# Reading a nanobody interface through its mutations

The target is a putative collagen-binding domain-containing protein from a Phycisphaerales bacterium, possibly just one domain of it. Its binding site combines a face of strands, rich in aromatic and aliphatic side chains, with neighboring loops and the start of the chain.

Target sequence: MDEHLFNFYIAGIFEFAYLACDPGKAYALYFTDGGEIGLDLRKAGGRYSLRWIDIRTGKWKGEQTISGEKIVTIKAPGKGHWLAVIIGQ

The binder is a nanobody with three variable loops, CDR1 to CDR3, numbered here sequentially along the chain.

Starting sequence: QVQLVESGGGLVQAGGSLRLSCAASGYTFSNYFVGWYRQAPGKERELVAGIIFSEASTYYADSVKGRFTISRDNAKNTVYLQMNSLKPEDTAVYYCAAFNLYNPGTTYWGQGTQVTVSS

This is the structural model for those sequences.
């Protein structure tokens, strides 16, 4: 059984968020208390799914599509702990 | 699929310590968010501590800061929760959960381990 689809590398540590990514393929952002960050996709083409996990409950919340080739604002759904998972389509 | 095996719970006197372990079978932990949650009878489950990537990216609930430490051992594929200076209000079933960054929408939970703090 192989659940490894991407190789995530730590790409940023911020006061309110952590970023790991496999550039052009997958991105994970962990927000410790809401907030937003600009995700630099200028060198990453195509479309990406964005899904949220409410870390406190373990429940997934919502799915949307974002496009590469630009800096994309990723904003947590609210206060509290959120994990954004962004996967290339 | 990931299977999580929790251990280390038990009965302990106030002021004592316990170390909980959460071992994942067959997978490298380094690309998972792993959290310890607890649930006391009649209460909602709450996040106690979490770790993603490394000890530099950890979270602690206010009620346990300075007493609990989350860590991981990638060689053993195990996440630990060191619980020091335990209080009766720490009594709960403790669950670990792992959020798989490779397959979004998949969340794994352990069966839970009872921690009881007397006196």
């Amino acid at each position: 059984m192989d659940e490894h689809l991407f190789n995530f590398y730590i790409a940023g540590i911020f006061e309110f968020a952590y970023l790991a990514c496999d550039p052009g393929k997958a991105y994970a952002l962990y927000f410790t208390d809401g907030g937003e960050i600009g995700l630099d996709l200028r060198k990453a083409g195509g479309r990406y799914s964005l899904r949220w996990i409410d870390i406190r409950t373990g429940k997934w919340k919502g799915e949307q599509t974002i496009s590469g080739e630009k800096i994309v604002t990723i904003k947590a759904p609210g206060k509290g702990h959120w994990l954004a998972v962004i996967i290339g389509q | 699929q990931v299977q999580l095996v929790e251990s280390g719970g038990g009965l302990v006197q106030a002021g004592g310590s316990l170390r909980l372990s959460c071992a994942a079978s067959g997978y490298t932990f380094s690309n998972y968010f792993v959290g310890w949650y607890r649930q006391a009878p009649g209460k909602e489950r709450e996040l106690v501590a979490g770790i993603i990537f490394s000890e530099a990216s950890t979270y602690y609930a206010d009620s346990v800061k300075g007493r609990f430490t989350i860590s991981r051992d990638n060689a053993k594929n195990t996440v630990y929760l060191q619980m020091n200076s335990l209080k009766p209000e720490d009594t709960a079933v403790y669950y670990c959960a792992a959020f798989n960054l490779y397959n979004p929408g998949t969340t794994y939970w352990g069966q839970g381990t009872q921690v009881t703090v007397s006196s």

Every structure and outcome below is a computed prediction, untested by experiment. Each step mutates the binder and compares the result with the current lead, which at first is the starting design.

## Around the edges of the site

Imagine changing Tyr102 to Phe and Tyr108 to Val, both in CDR3. How would affinity compare? It is predicted to stay about level, so neither mutation is kept. Tyr102 rests against the target's His4 and Phe6, whereas Phe102 meets the target's Phe6, Phe8 and Ile87. Shedding the hydroxyl suits those nonpolar neighbors, but appears to trade one patch for another. Position 108 has no lasting contact either way.

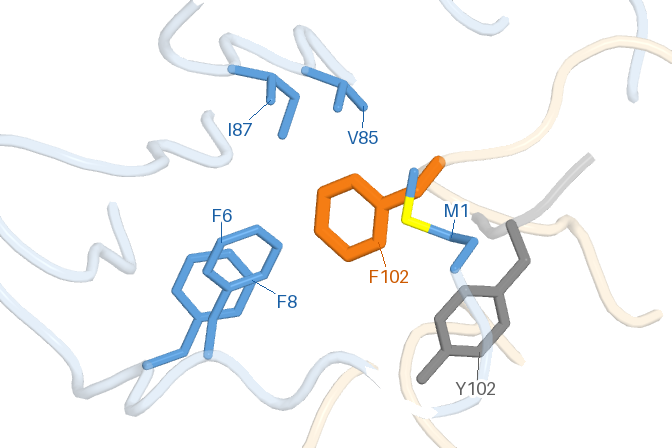
Tyr102 to Phe near target Phe6, Phe8 and Ile87, with the old binder laid onto the new pose, the old side chain gray, the new one orange and target residues blue. These views use one predicted model apiece and draw its polar contacts as dashes; the text follows the consensus of the predictions, so the two can differ.

What is the likely effect of Tyr27 to Met in CDR1 with Tyr59 to Phe in CDR2? A predicted loss in binding, and the pair is dropped. In the current lead, Tyr27 lies against the target's Met1 and Tyr59 against its His81. The variant gives up a ring and a hydroxyl, but its pose is too uncertain to show which matters.

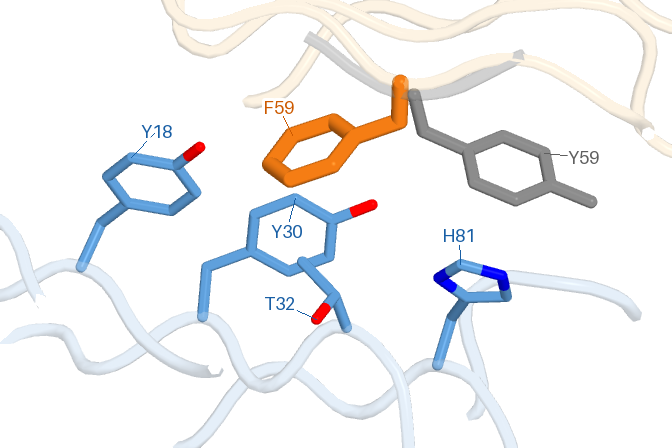
Tyr59 to Phe near target Tyr30 and His81, with the variant laid onto the earlier design's pose.

Does Asn100 to Tyr, in CDR3, raise, lower or preserve binding? It is predicted to preserve it, and the current lead stays. Asn100 has no regular partner, while the larger tyrosine reaches the target's Glu3. The pose shifts and binder Phe53 picks up the target's Ala28, yet these additions bring no clear benefit.

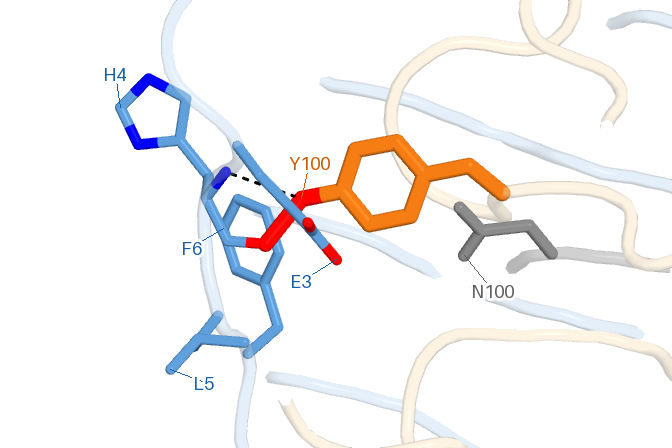
Asn100 to Tyr beside target Glu3, His4, Leu5 and Phe6.

Do Ala56 to Gly in CDR2 and Asn103 to Arg in CDR3 make the nanobody bind better? No, it is expected to bind worse, so both are discarded. Ala56 only grazes the target's Tyr18, and Asn103 holds nothing steadily. Glycine might loosen CDR2, but the variant has no reliable pose against which to check that idea.

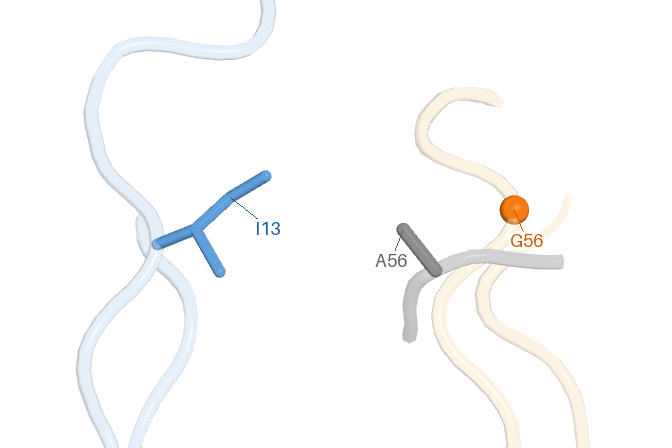
Ala56 to Gly near target Ile13, with the variant laid onto the earlier design's pose.

Does Tyr59 to Thr, together with Phe99 to Tyr in CDR3, leave affinity intact? Yes, modelled affinity is roughly unchanged, and the current lead stands. Thr59 replaces ring packing on the target's His81 with a hydrogen bond to it, and also touches the target's Tyr30. Tyr99 covers the target's Ile53, Ile55 and Gly58 just as Phe99 does, suggesting that the ring does the work there.

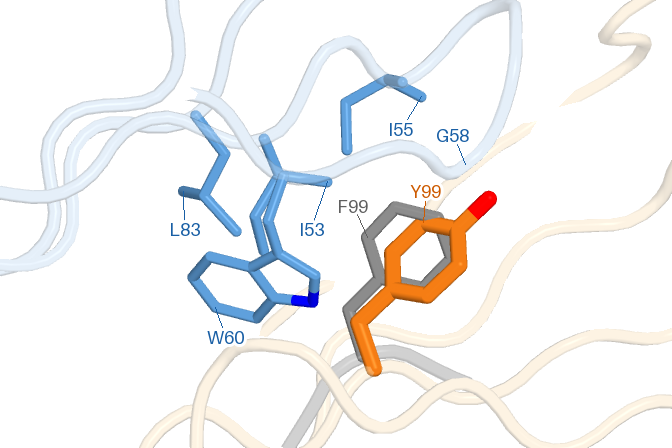
Phe99 to Tyr among target Ile53, Ile55, Gly58 and Trp60.

## CDR1 and CDR3 across the strands

Is Asn31 to Tyr in CDR1, paired with Leu101 to Asn in CDR3, harmful to binding? No, the pair is predicted to help, and it becomes the current lead. Asn31 has no stable contact, but Tyr31 packs against the target's Phe8. Position 101 moves from the target's Val85 to its Phe6 and Phe8. As the pose shifts, binder Tyr32 gains the target's Phe8, Ala28 and Val85. Gathering rings over this hydrophobic surface plausibly explains the gain, though neither mutation can claim it alone.

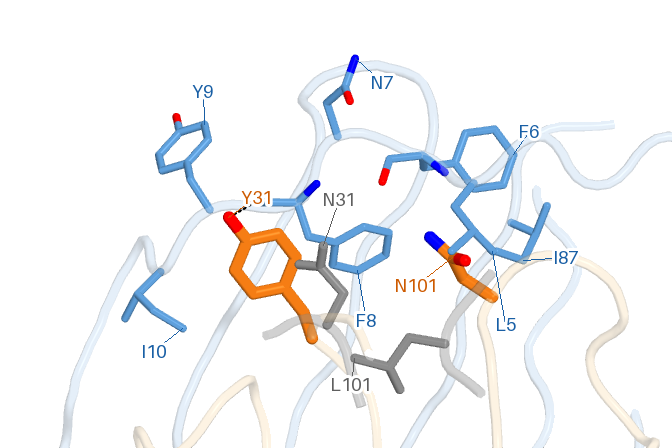
Leu101 to Asn and Asn31 to Tyr around target Phe6 and Phe8.

Picture the current lead with Asn100 to Asp and Pro104 to Phe, both in CDR3. Where would its affinity fall? Lower, by prediction, so the pair is set aside. Position 100 stays without a firm partner. Phe104 keeps the proline's contact with the target's Ile87 and adds a backbone hydrogen bond to its Arg51, while binder Asn101 reaches target Val85. However, binder Tyr31 leaves target Phe8 and binder Phe53 leaves target Tyr30, and those aromatic contacts may be worth more.

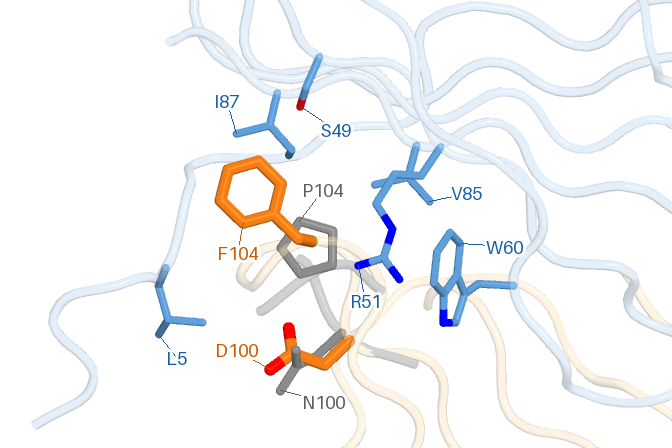
Pro104 to Phe and Asn100 to Asp, with target Leu5, Arg51 and Ile87.

## The Tyr18 patch and the target's N-terminus

What should we expect from Ser57 to Met in CDR2 with Tyr102 to Met? A likely gain in predicted binding, and both mutations carry forward. Met57 meets the target's Tyr18 and Tyr30, as serine does, but offers their rings more nonpolar surface. Tyr102, which by now runs along the target's Met1 through His4, gives way to a methionine touching only Glu3 and His4. Binder Pro104 also gains the target's Arg51.

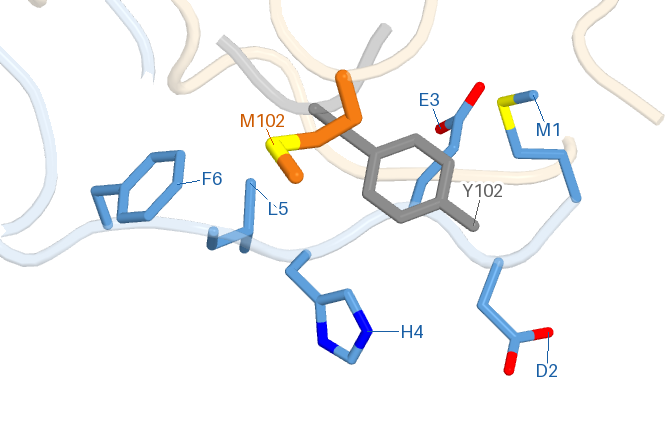
Tyr102 to Met beside the target stretch from Met1 to Phe6.

Does Asn103 to Arg on its own strengthen, weaken or preserve binding? The prediction is that binding is preserved, and the mutation is not retained. Neither side chain engages the target consistently. This hints that Gly56 caused the earlier loss, although the surrounding design has since changed.

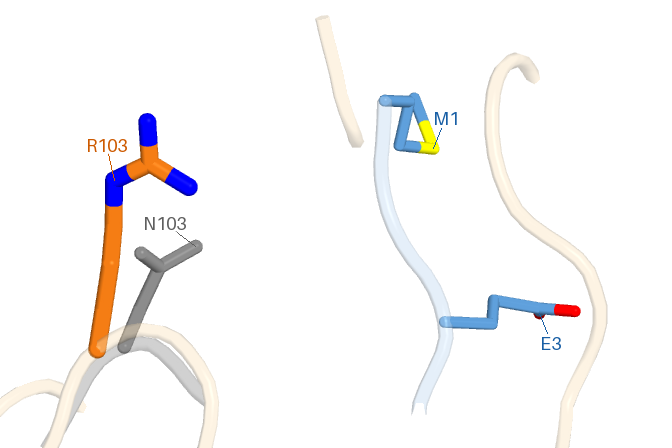
Asn103 to Arg near target Met1 and Glu3.

## CDR3 beside Arg51

Would Tyr31 to Arg with Pro104 to Phe improve binding? No, computed binding weakens, and the current lead is unchanged. Tyr31, here lying on the target's Leu5, becomes an arginine that only brushes target Phe6 and Asn7. Phe104 hardly reaches the target's Arg51, against which proline sits. Binder Tyr32 also loses target Phe8 and Val85, so packing seems to loosen in both loops.

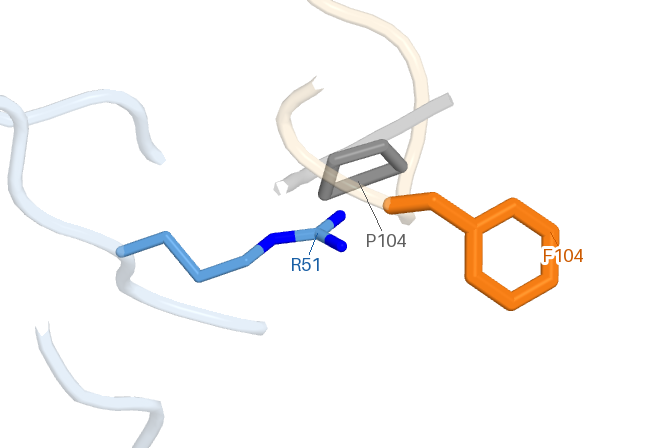
Pro104 to Phe next to target Arg51.

Does affinity survive Pro104 to Phe combined with Thr106 to Asp, also in CDR3? No, predicted affinity drops sharply, and neither is kept. Phe104 spreads beyond the target's Arg51 to its Ser49, Val85 and Ile87, while Asp106 loses threonine's faint touch on target Trp60. The pose shifts at the framework's expense: binder Tyr37 leaves target Gly58, and binder Leu47 loses target Ile55 and a backbone hydrogen bond with target Arg56. Proline's compact, rigid ring may help seat CDR3, though its replacement has never been tested alone.

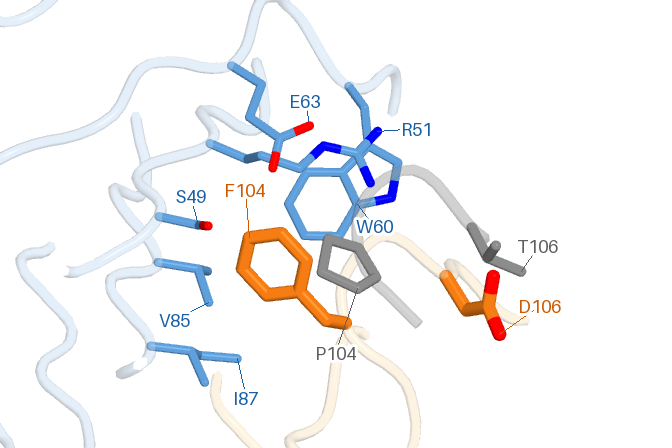
Pro104 to Phe and Thr106 to Asp, with target Ser49, Arg51, Trp60, Val85 and Ile87.

## CDR2 and its neighboring loops

Are Phe53 to Tyr and Tyr59 to Glu, both in CDR2, damaging? Yes, severely so in the prediction, and they are rejected. Phe53 nestles among the target's Ile10, Tyr18, Ala20, Ala28, Leu29, Tyr30 and Leu83, whereas Tyr53 keeps only Ile10. A hydroxyl may fit poorly in such a hydrophobic pocket. Glu59 also moves from the target's Arg56 and His81 to its Tyr30 and Thr32, and binder Met57 loses target Tyr30. New CDR3 hydrogen bonds to target Arg51 and Trp60 evidently fail to compensate.

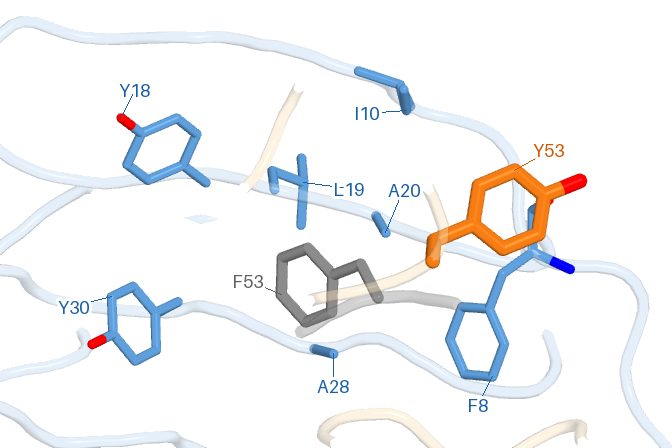
Phe53 to Tyr among target Ile10, Tyr18, Ala20, Ala28 and Tyr30.

Suppose the only differences are Val34 to Met in CDR1 and Met102 to Tyr. How does affinity compare? It is modelled as comparable, so the current lead remains. Position 34 makes no steady contact in either form. Tyr102 exchanges the target's His4 for Asp2 and hydrogen bonds to the backbone of target Glu3. This tolerance suggests that position 57 supplied the earlier gain, without proving it.

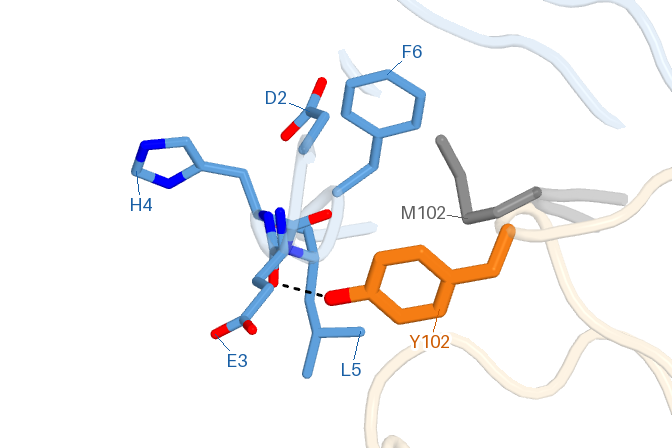
Met102 to Tyr alongside target Asp2, Glu3 and His4.

What is Met57 to Val likely to do? It brings a predicted gain and makes a new current lead. Valine keeps methionine's partners, the target's Tyr18 and Tyr30, with a shorter, branched side chain. Elsewhere, binder Tyr31 gains target Ala20, binder Phe99 gains target Val85, and binder Asn101 forms a backbone hydrogen bond to target Glu3. A compact nonpolar group may let the whole binder settle more snugly.

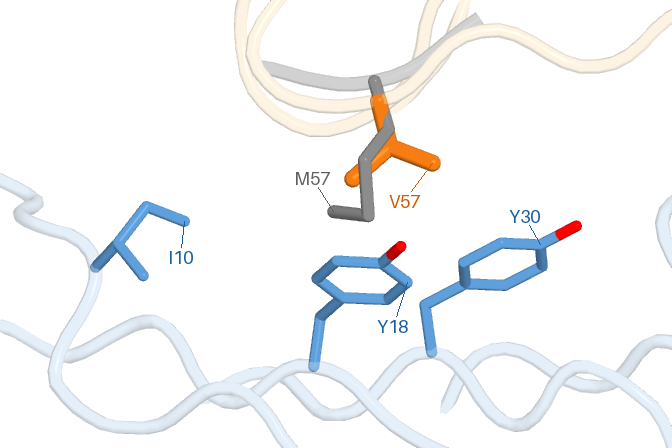
Met57 to Val near target Ile10, Tyr18 and Tyr30.

Do Tyr31 to Arg and Phe53 to Trp raise, lower or maintain binding? They lower predicted binding greatly and are discarded. Arg31 hydrogen bonds to the backbone of the target's Phe6 but abandons its Phe8 and Ala20. The bulkier Trp53 reaches target Leu19 and Leu83 while losing Tyr18, Leu29 and Tyr30. The pose shifts, binder Tyr32 leaves target Phe8, and binder Leu47 loses its hydrogen bond with target Arg56. Crowding, lost aromatic packing or both could be responsible.

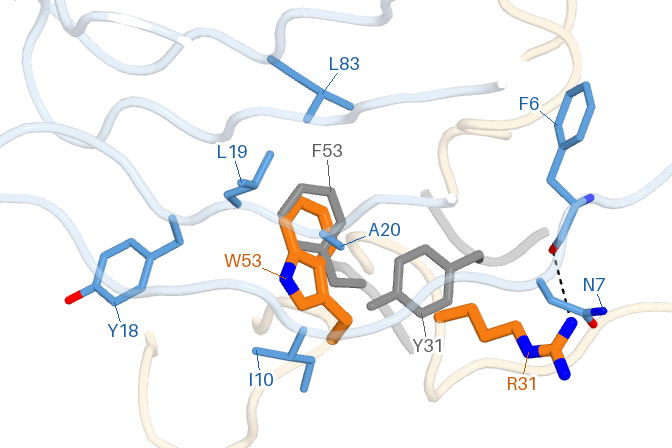
Phe53 to Trp and Tyr31 to Arg, with target Phe6, Ile10, Tyr18 and Ala20.

Does Ser30 to Tyr, in CDR1, tighten binding? No, binding is predicted to weaken, so serine stays. Ser30 just skims the target's Glu3, and the new ring lands on its His4. In exchange, binder Tyr31 loses target Phe8 and Ala20, and binder Phe99 loses target Val85. Reaching for the edge appears to disturb more valuable packing on the strands.

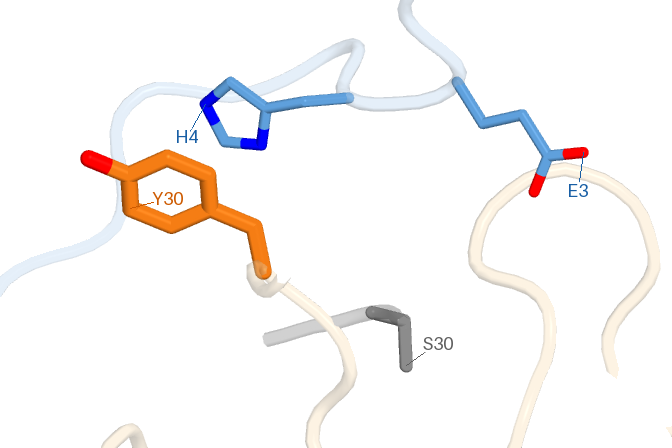
Ser30 to Tyr beside target Glu3 and His4.

## What the target asks of a binder

The best design overall carries Tyr31, Val57, Asn101 and Met102. It is predicted to bind far better than the starting nanobody, with a confidently modelled interface.

Final sequence: QVQLVESGGGLVQAGGSLRLSCAASGYTFSYYFVGWYRQAPGKERELVAGIIFSEAVTYYADSVKGRFTISRDNAKNTVYLQMNSLKPEDTAVYYCAAFNNMNPGTTYWGQGTQVTVSS

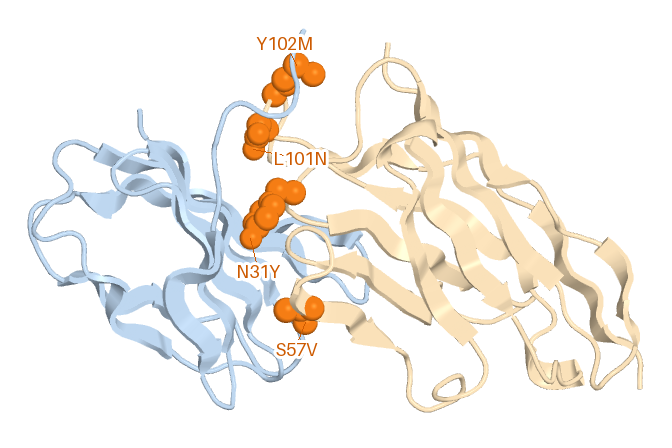
The whole final complex, with the target pale blue, the binder pale orange and side chains that differ from the start as orange spheres.

The predictions favor aromatic cover over the target's strands. Binder Tyr31 and Tyr32 share target Phe8, Phe53 fills the pocket around target Ala20 and Ala28, and Phe99 spans target Ile53, Trp60 and Val85. Position 57 does best with a small nonpolar side chain against target Tyr18 and Tyr30.

They also favor keeping the supporting contacts: binder Asn101 at target Glu3 and Phe6, Pro104 at target Arg51 and Ile87, and framework Tyr37 and Leu47 along the target loop from Ile55 to Gly58. Binder positions 102 and 103 look tolerant.

Avoid a bulky ring at binder position 30. Be wary of Arg31, Phe104, and Tyr or Trp at 53, which appear only in designs predicted to be weaker, though always beside another mutation. Here a new contact is seldom worth having if it displaces the central aromatic packing.